# Mutating a helical minibinder against an IscR-family regulator

The target was a DNA-binding transcriptional regulator of the IscR family, from the Terrabacteria group. Its binding site spanned helices and loops, mixing nonpolar side chains with several acidic ones.

Target sequence: MTSEFSIAIHTLVFLNHKKDCQTSEKIAQNVCTNPVRIRKILTKLKKAGFVATKEGIDGGCHFIAEPDAVTLEMVAHALGETPVHVSKRTGSIDMDCQIASGMGDVMDDIYAQLNQACFERLSEMTITDIDALIFPNNVL

Starting minibinder, 78 residues: SLEEEIRRFFEEALSLIEEAGSEDGKELLDKGYNVFLSALRAIDEAGLSDEEKRRQARQLFESFARAFRRKLREKLAQ

Modelled complex:
């Protein structure tokens, strides 16, 4: 997980709450980052179908997905992020020692299990759920 | 296959929505399908092994299907 994950969730909650189009400058001000970084993230969020852009004087970016249907798992996929970063494999498949030639696959499976657990937990949280943590008195 | 499971899932969901005549269900399906397919595409384009792509796609489908069925039941109860 990188800071891009946090910025993307913040951006989506902001846009979902605002209802109208917001410029990358306004989003960047709320997130406390620069607009260039926001625009790069918005490109990925637009490709994922979470947001759309509108051209012109009143243009900007707005939330278009169903907030109950956008999970944090989907946000991670939109950014191309895996929760647990897999480091360089140890050993080598070409070695005669079964430990040296076999541990890479064992560790790959361990990392896959950890990432599966992270994705399962992320799938339990939606943009609506995060909004509710910020606005606990906003009952619908 | 996973592709066949996904296809059947959305075909069954559409059939239920059409039988109920639910506009809210139709909107849920259209929006849900779009973001689900985008997430699958993002997994496929990632710099991951084929095995890891298959694992993440399966996990994504199972989590989506569980949440979507729950939400669809709520919409069709209206």
């Amino acid at each position: 997980m990188t800071s891009e994950f946090s910025i993307a969730i913040h951006t989506l909650v902001f846009l979902n709450h605002k209802k109208d189009c917001q410029t990358s400058e306004k989003i960047a001000q709320n997130v406390c980052t620069n607009p260039v970084r926001i625009r790069k993230i918005l490109t990925k969020l637009k490709k994922a179908g979470f947001v759309a852009t509108k051209e012109g004087i009143d243009g900007g970016c707005h939330f278009i997905a169903e907030p109950d249907a956008v999970t944090l798992e989907m946000v991670a996929h939109a950014l191309g992020e895996t929760p647990v970063h897999v480091s360089k494999r140890t050993g080598s498949i070409d070695m005669d020692c079964q430990i040296a030639s076999g541990m890479g696959d064992v560790m790959d499976d361990i990392y896959a299990q950890l990432n599966q657990a992270c994705f399962e937990r992320l799938s339990e949280m939606t943009i609506t759920d995060i909004d509710a943590l910020i606005f606990p008195n906003n009952v619908l | 296959s996973l592709e066949e499971e996904i296809r059947r899932f959305f075909e069954e969901a559409l059939s239920l929505i059409e039988e109920a005549g639910s506009e809210d269900g139709k909107e849920l399906l259209d929006k849900g399908y779009n973001v689900f397919l985008s997430a699958l595409r993002a997994i496929d384009e990632a710099g991951l092994s084929d095995e890891e792509k298959r694992r993440q796609a399966r996990q994504l489908f199972e989590s989506f299907a569980r949440a979507f069925r729950r939400k669809l039941r709520e919409k069709l109860a209206q």

The binder initially met this site with its second and third helices. Each effect on binding described here was a computational judgment of a predicted interface, with neither structures nor outcomes measured. Every design was made from, and compared with, the best one so far, called the parent sequence. Residues belong to the binder unless marked as the target's.

## Design 1: Ser63→Asp

Ser63, on helix 3, formed a hydrogen bond with target Glu73. With aspartate there, the binder was predicted to bind far more weakly than the parent sequence. It could not be placed reliably on the target. Repulsion between neighboring carboxylates may have been more than this starting interface could tolerate.

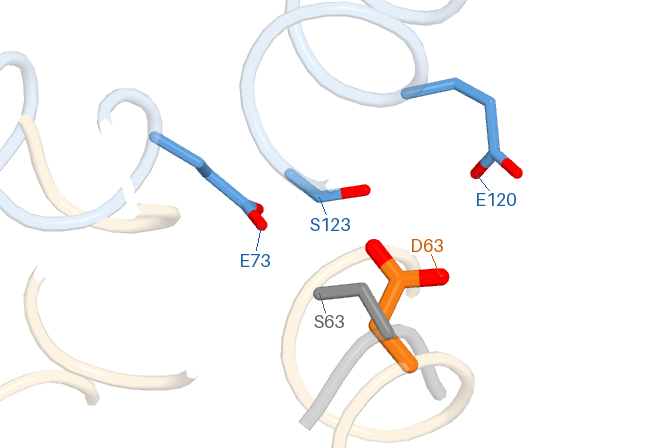
Ser63→Asp overlaid on the parent's pose near target Glu73, Glu120 and Ser123, with the old side chain gray, the new one orange and target residues blue. Throughout, dashed lines are the polar contacts of just the one model drawn; the text goes by what most predictions agree on, which may be fewer bonds.

## Design 2: Arg55→Asn

Arg55, on helix 3, rested against target Ala112. The asparagine variant's computed binding was much weaker than that of the parent sequence, and no dependable bound arrangement emerged. Asparagine may have been too short to supply the contact made by arginine's long side chain.

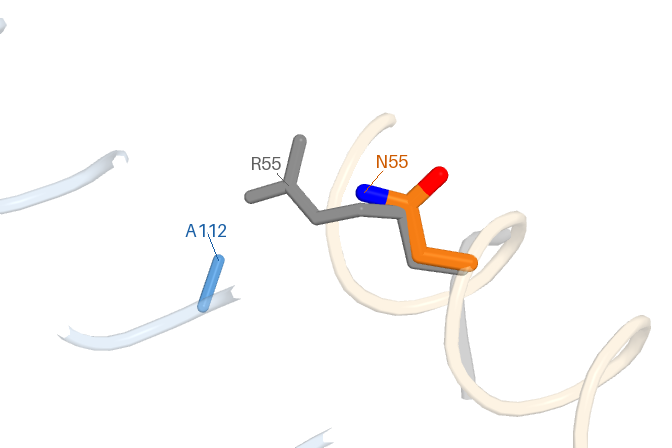
Arg55→Asn beside target Ala112.

## Design 3: Leu48→Phe/Gln56→Lys

Leu48, in a loop, only grazed target Thr82, while Gln56 on helix 3 lay against target His77 and Phe119. Judged against the parent sequence, this variant's predicted hold was far looser. Its position on the target was uncertain, and the added loop bulk could not be separated from the new charge as a cause.

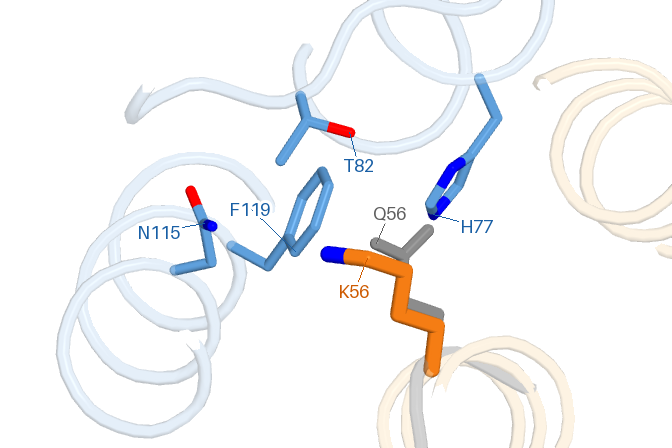
Gln56→Lys superimposed on the parent's pose, with target His77, Thr82, Asn115 and Phe119.

## Design 4: Val35→Asn

Val35, on helix 2, nestled against target Phe50 and Met74. In the asparagine variant, the modelled hold was much weaker. Asn35 kept the contact with target Met74 but not Phe50, and binder Leu60 lost touch with that methionine. A polar amide probably suited this greasy patch poorly, since burying it means giving up hydrogen bonds to water.

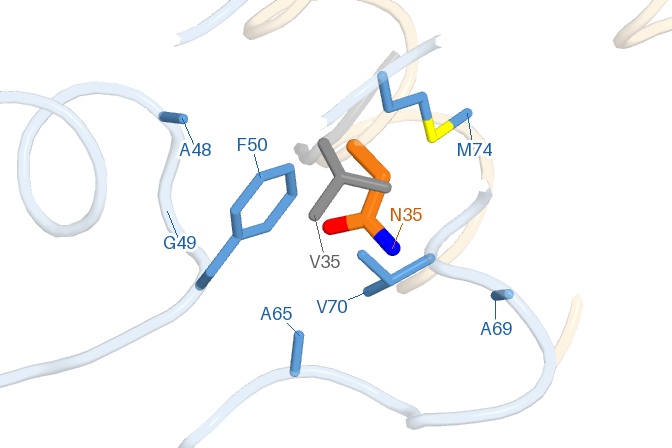
Val35→Asn among target residues including Phe50, Ala69 and Met74.

## Design 5: Leu28→Phe

Leu28, on helix 2, had no consistent contact with the target. On the prediction, I counted phenylalanine a winner for binding. Phe28 leaned on target Glu66, and binder Gln59 gained contact with target Phe119. The larger ring plausibly reached the carbon stem of the glutamate where leucine fell short. This design became the parent sequence.

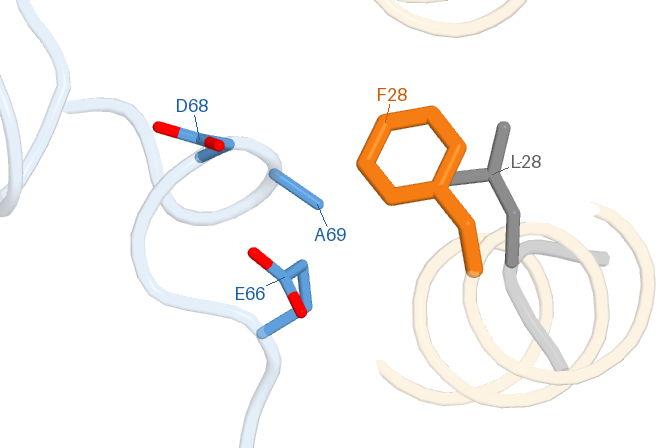
Leu28→Phe near target Glu66, Asp68 and Ala69.

## Design 6: Phe28→Met/Ile43→Asn

On helix 2, Phe28 touched target Glu66 and Ile43 touched target His77. The double mutant was expected to bind far more weakly than the parent sequence, and it had no convincing placement. Losing the ring, making position 43 polar, or both could have been responsible.

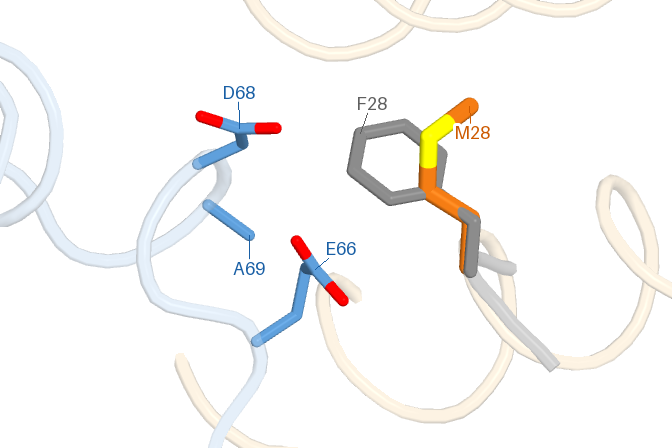
Phe28→Met overlaid on the parent's pose, with target Glu66, Asp68 and Ala69.

## Design 7: Lys31→Pro

Lys31, on helix 2, lay along target Glu66. The proline variant's predicted binding fell far below that of the parent sequence. Pro31 only brushed the glutamate, and Gln59 lost its contact with target Phe119. Proline lacks both lysine's reach and the backbone hydrogen-bond donor a helix uses, and either could have mattered.

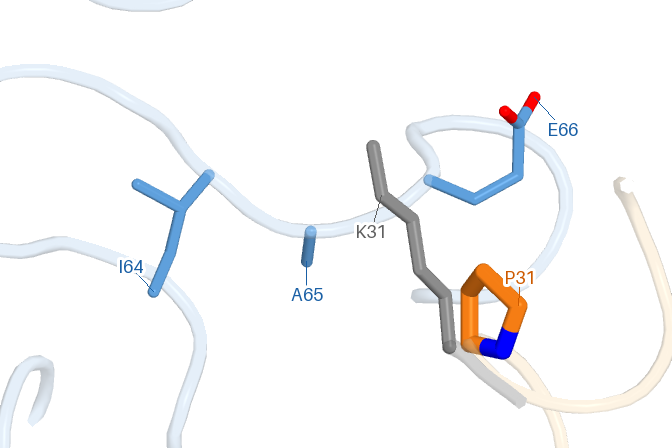
Lys31→Pro beside target Ile64, Ala65 and Glu66.

## Design 8: Lys75→Arg

Lys75, near the end of helix 3, scarcely reached target Asp68. Compared with the parent sequence, the arginine variant's modelled hold was firmer. Arg75 formed salt bridges with target Glu66 and Asp68, probably because its broad guanidinium group could span both acids. Val35 also gained contact with target Ala69, while Leu60 lost target Met74. Arg75 joined Phe28 in the parent sequence.

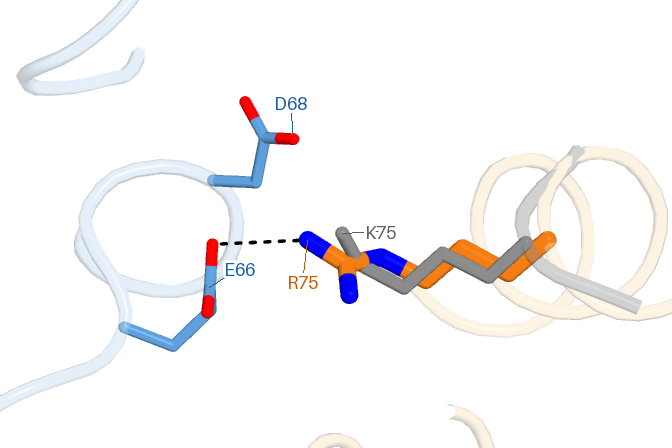
Lys75→Arg with target Glu66 and Asp68.

## Design 9: Ser63→Asp

Ser63 still formed its hydrogen bond with target Glu73 in the updated parent sequence. In the aspartate variant, the computed hold was much weaker. Asp63 pressed against target Glu73 and Ser123, bringing like charges together, a likely cost. Arg66 gained a hydrogen bond to target Ser123 and Lys71 a salt bridge to target Asp129, but Gln56 lost contact with target His77. New polar contacts thus did not guarantee a better design.

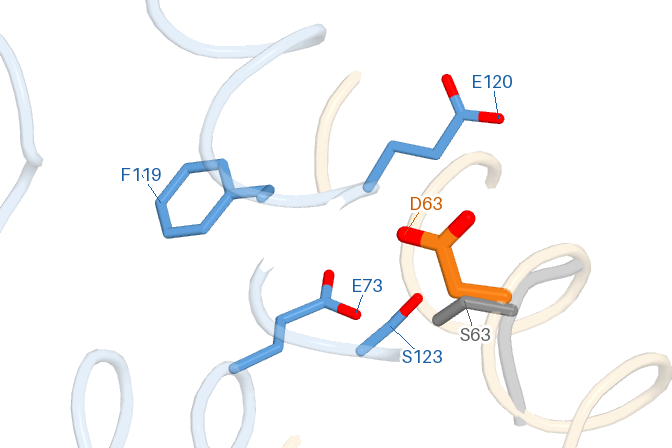
Ser63→Asp among target Glu73, Phe119, Glu120 and Ser123.

## Design 10: Gln56→Arg

Gln56 sat against target His77 and Phe119. I rated arginine there about neutral for predicted binding. Arg56 preserved those contacts and added a hydrogen bond to target Thr82, perhaps gaining only enough to pay for partly burying its charge. The parent sequence stayed unchanged.

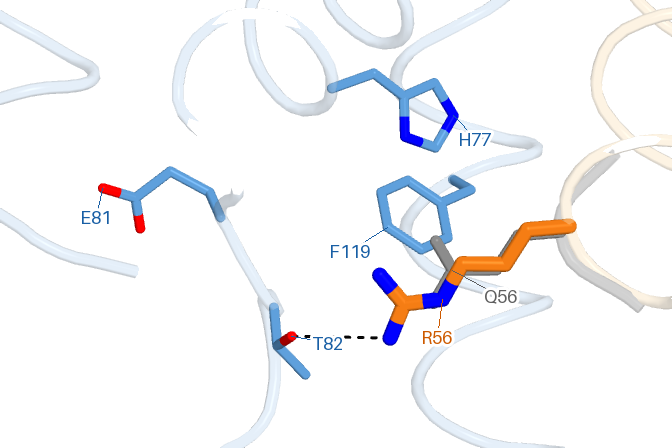
Gln56→Arg with target His77, Glu81, Thr82 and Phe119.

## Design 11: Ile17→Val/Gln56→Arg

Ile17, on helix 1, made no lasting target contact, while Gln56 touched target His77 and Phe119. With both mutated, the binder was predicted to bind more strongly than the parent sequence, and both mutations were carried forward.

Arg56 kept the packing and formed hydrogen bonds with target Thr82 and the backbone of target Glu81. Phe68 gained contact with target Ala69, and Lys71 a hydrogen bond to the backbone of target Asp68, although Arg75 lost its salt bridge to that aspartate. Since Arg56 alone was neutral, Val17 apparently contributed, by itself or in combination. It had no regular target contact either, so a shift in packing between the binder's helices was one possible explanation.

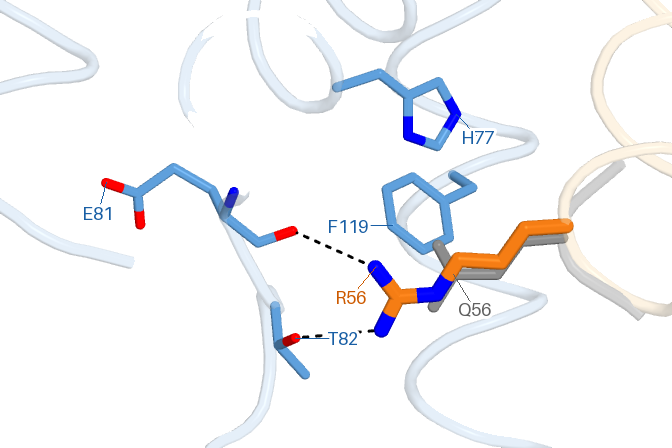
Gln56→Arg in the double mutant, with target His77, Glu81, Thr82 and Phe119.

## Design 12: Glu51→Ala/Ser63→Asp

On helix 3, Glu51 had no regular target partner, and Ser63 formed a hydrogen bond with target Glu73. This variant's computed binding was about on par with that of the parent sequence, which was retained. Asp63 met target Glu73 and Ser123, with like charges again close. Phe28 gained contact with target Asp68, but Lys71 lost its backbone hydrogen bond there, and Arg66 lost a salt bridge with target Glu120. This design alone could not show whether Ala51 offset a cost from Asp63.

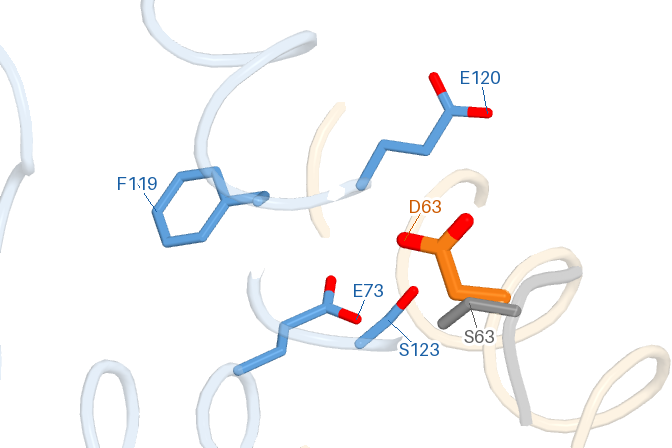
Ser63→Asp in the double mutant, near target Glu73, Phe119, Glu120 and Ser123.

## Design 13: Ile43→His

Ile43, on helix 2, rested on target His77. Set against the parent sequence, the histidine variant's expected hold was far looser, and no trustworthy complex emerged. A flat, polar ring was probably a poor substitute for branched hydrocarbon. That reading also fitted design 6, where Asn43 came with another mutation.

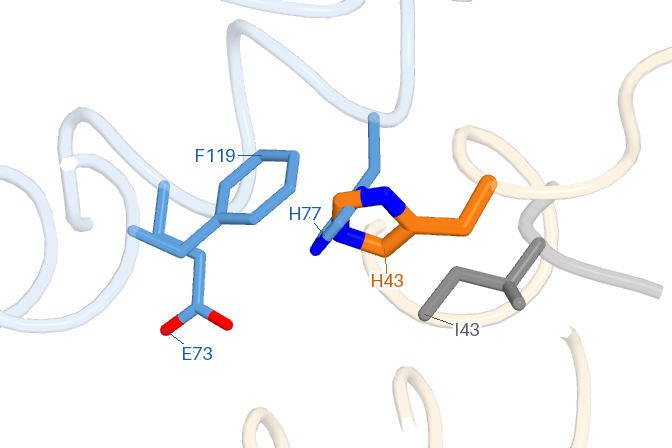
Ile43→His superimposed on the parent's pose, with target Glu73, His77 and Phe119.

## Design 14: Ser63→Asp

Ser63, the hydrogen-bond partner of target Glu73, was now mutated alone. In this variant, the predicted hold was essentially unchanged, and the parent sequence kept serine. Asp63 again sat against target Glu73 and Ser123, while Arg66 and Lys71 lost the same bonds as in design 12.

Ala51 was therefore unnecessary for tolerating aspartate. The parent sequence differed from that of design 9 only by Ile17→Val/Gln56→Arg, which may have steadied the interface enough to absorb the repulsion.

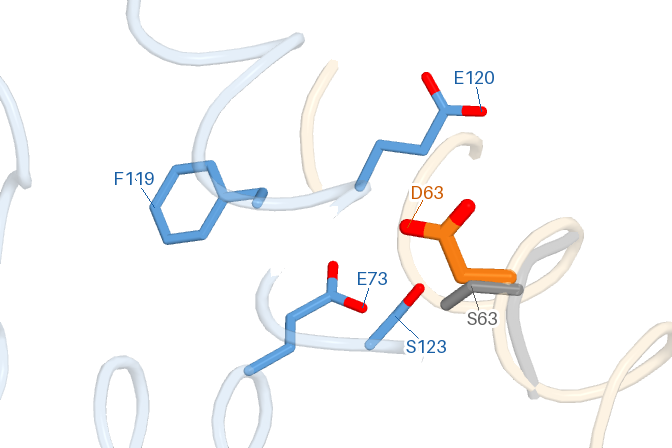
Ser63→Asp beside target Glu73, Phe119, Glu120 and Ser123.

## Design 15: Phe68→Ile

Phe68, on helix 3, lay against target Ala69. I judged isoleucine a loser by a wide margin in modelled binding. The variant could not be docked with confidence. The aromatic ring may have filled space against the small alanine, or supported the binder's own helices, in a way isoleucine could not.

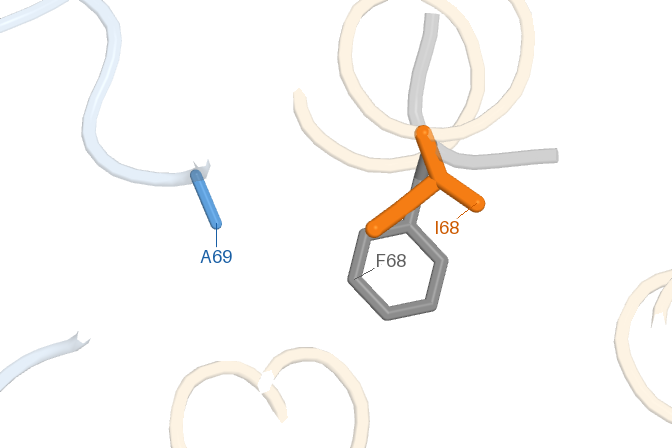
Phe68→Ile next to target Ala69.

## Design 16: Ser38→Ala

Ser38, on helix 2, touched target Ala48, though it no longer made its original hydrogen bond to that residue's backbone. The alanine variant was predicted to bind about as strongly as the parent sequence and was not kept. Ala38 preserved the contact, suggesting the hydroxyl was dispensable. Lys31 and Arg75 gained salt bridges to target Glu66 and Asp68, respectively, while binder Glu27 came near the like-charged target Glu66.

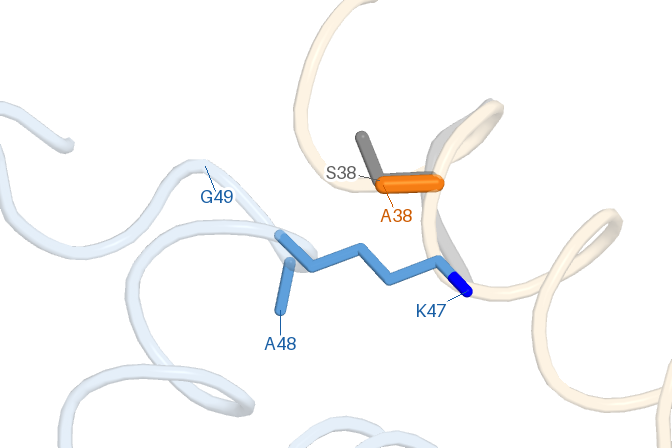
Ser38→Ala with target Lys47, Ala48 and Gly49.

## Design 17: Lys31→Ala

Lys31 still lay along target Glu66. The alanine variant's computed binding was far weaker than that of the parent sequence. Ala31 touched the glutamate and Phe28 gained target Asp68, but Phe68 lost target Ala69 and Lys71 lost its hydrogen bond to the target backbone. Alanine favors helices, so its poor showing alongside proline suggested that lysine's length or positive charge mattered.

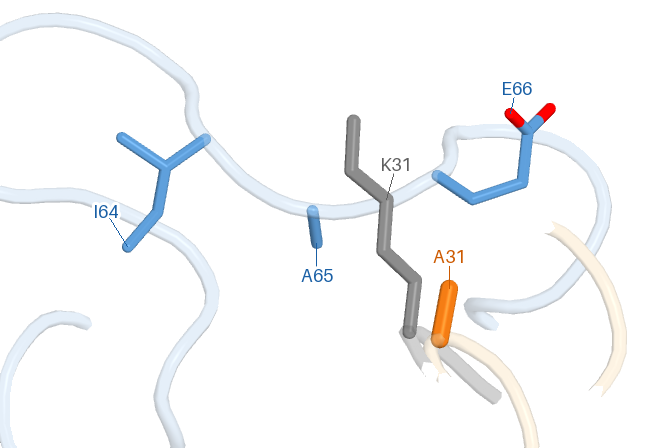
Lys31→Ala near target Ile64, Ala65 and Glu66.

## Design 18: Arg41→Glu

Arg41, on helix 2, had no persistent contact with the target. Relative to the parent sequence, the glutamate variant's predicted hold was neither clearly firmer nor looser, and it was not adopted. Glu41 also lacked a target partner, which probably made the charge reversal tolerable. Arg66 lost its salt bridge to target Glu120, for no reason evident from the contacts.

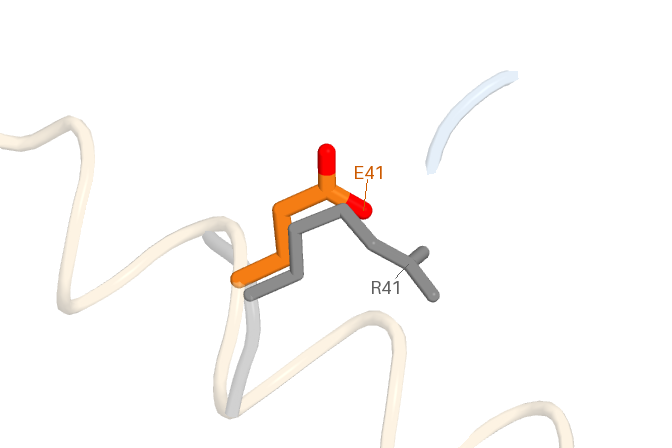
Arg41→Glu, with no target residue near enough to be drawn.

## The resulting binder: Ile17→Val/Leu28→Phe/Gln56→Arg/Lys75→Arg

Design 11 was the best overall, with a confidently modelled interface and predicted binding far stronger than at the start.

Final sequence: SLEEEIRRFFEEALSLVEEAGSEDGKEFLDKGYNVFLSALRAIDEAGLSDEEKRRRARQLFESFARAFRRKLRERLAQ

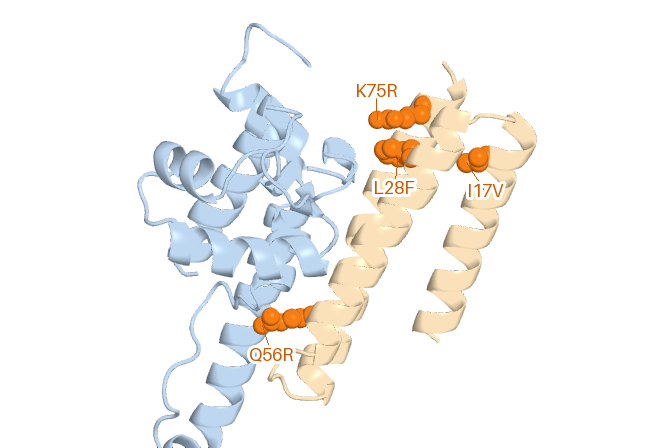
The final complex, with the target pale blue, the binder pale orange and side chains that differ from the start as orange spheres.

## What this target wants from a binder

The predictions favored nonpolar side chains at Val35 against target Phe50 and Met74 and at Ile43 against target His77, with aromatic Phe68 against target Ala69. Ala39, Leu60 and Phe64 also surrounded target Met74, though they were never mutated.

Along the acidic edge formed by target Glu66 and Asp68, they favored the ring of Phe28 and the long, positive side chains of Lys31 and Arg75. Elsewhere, they preferred a long Arg55 against target Ala112, and Arg56 reaching target Glu81 and Thr82 when paired with Val17. A small, neutral serine at position 63 was the safer partner for target Glu73, since aspartate ranged from very costly to neutral depending on the parent sequence.

Positions 38, 41 and 51 tolerated the mutations tried. The predictions argued against polar replacements at 35 and 43, shorter side chains at 31 and 55, and removing the ring at 68.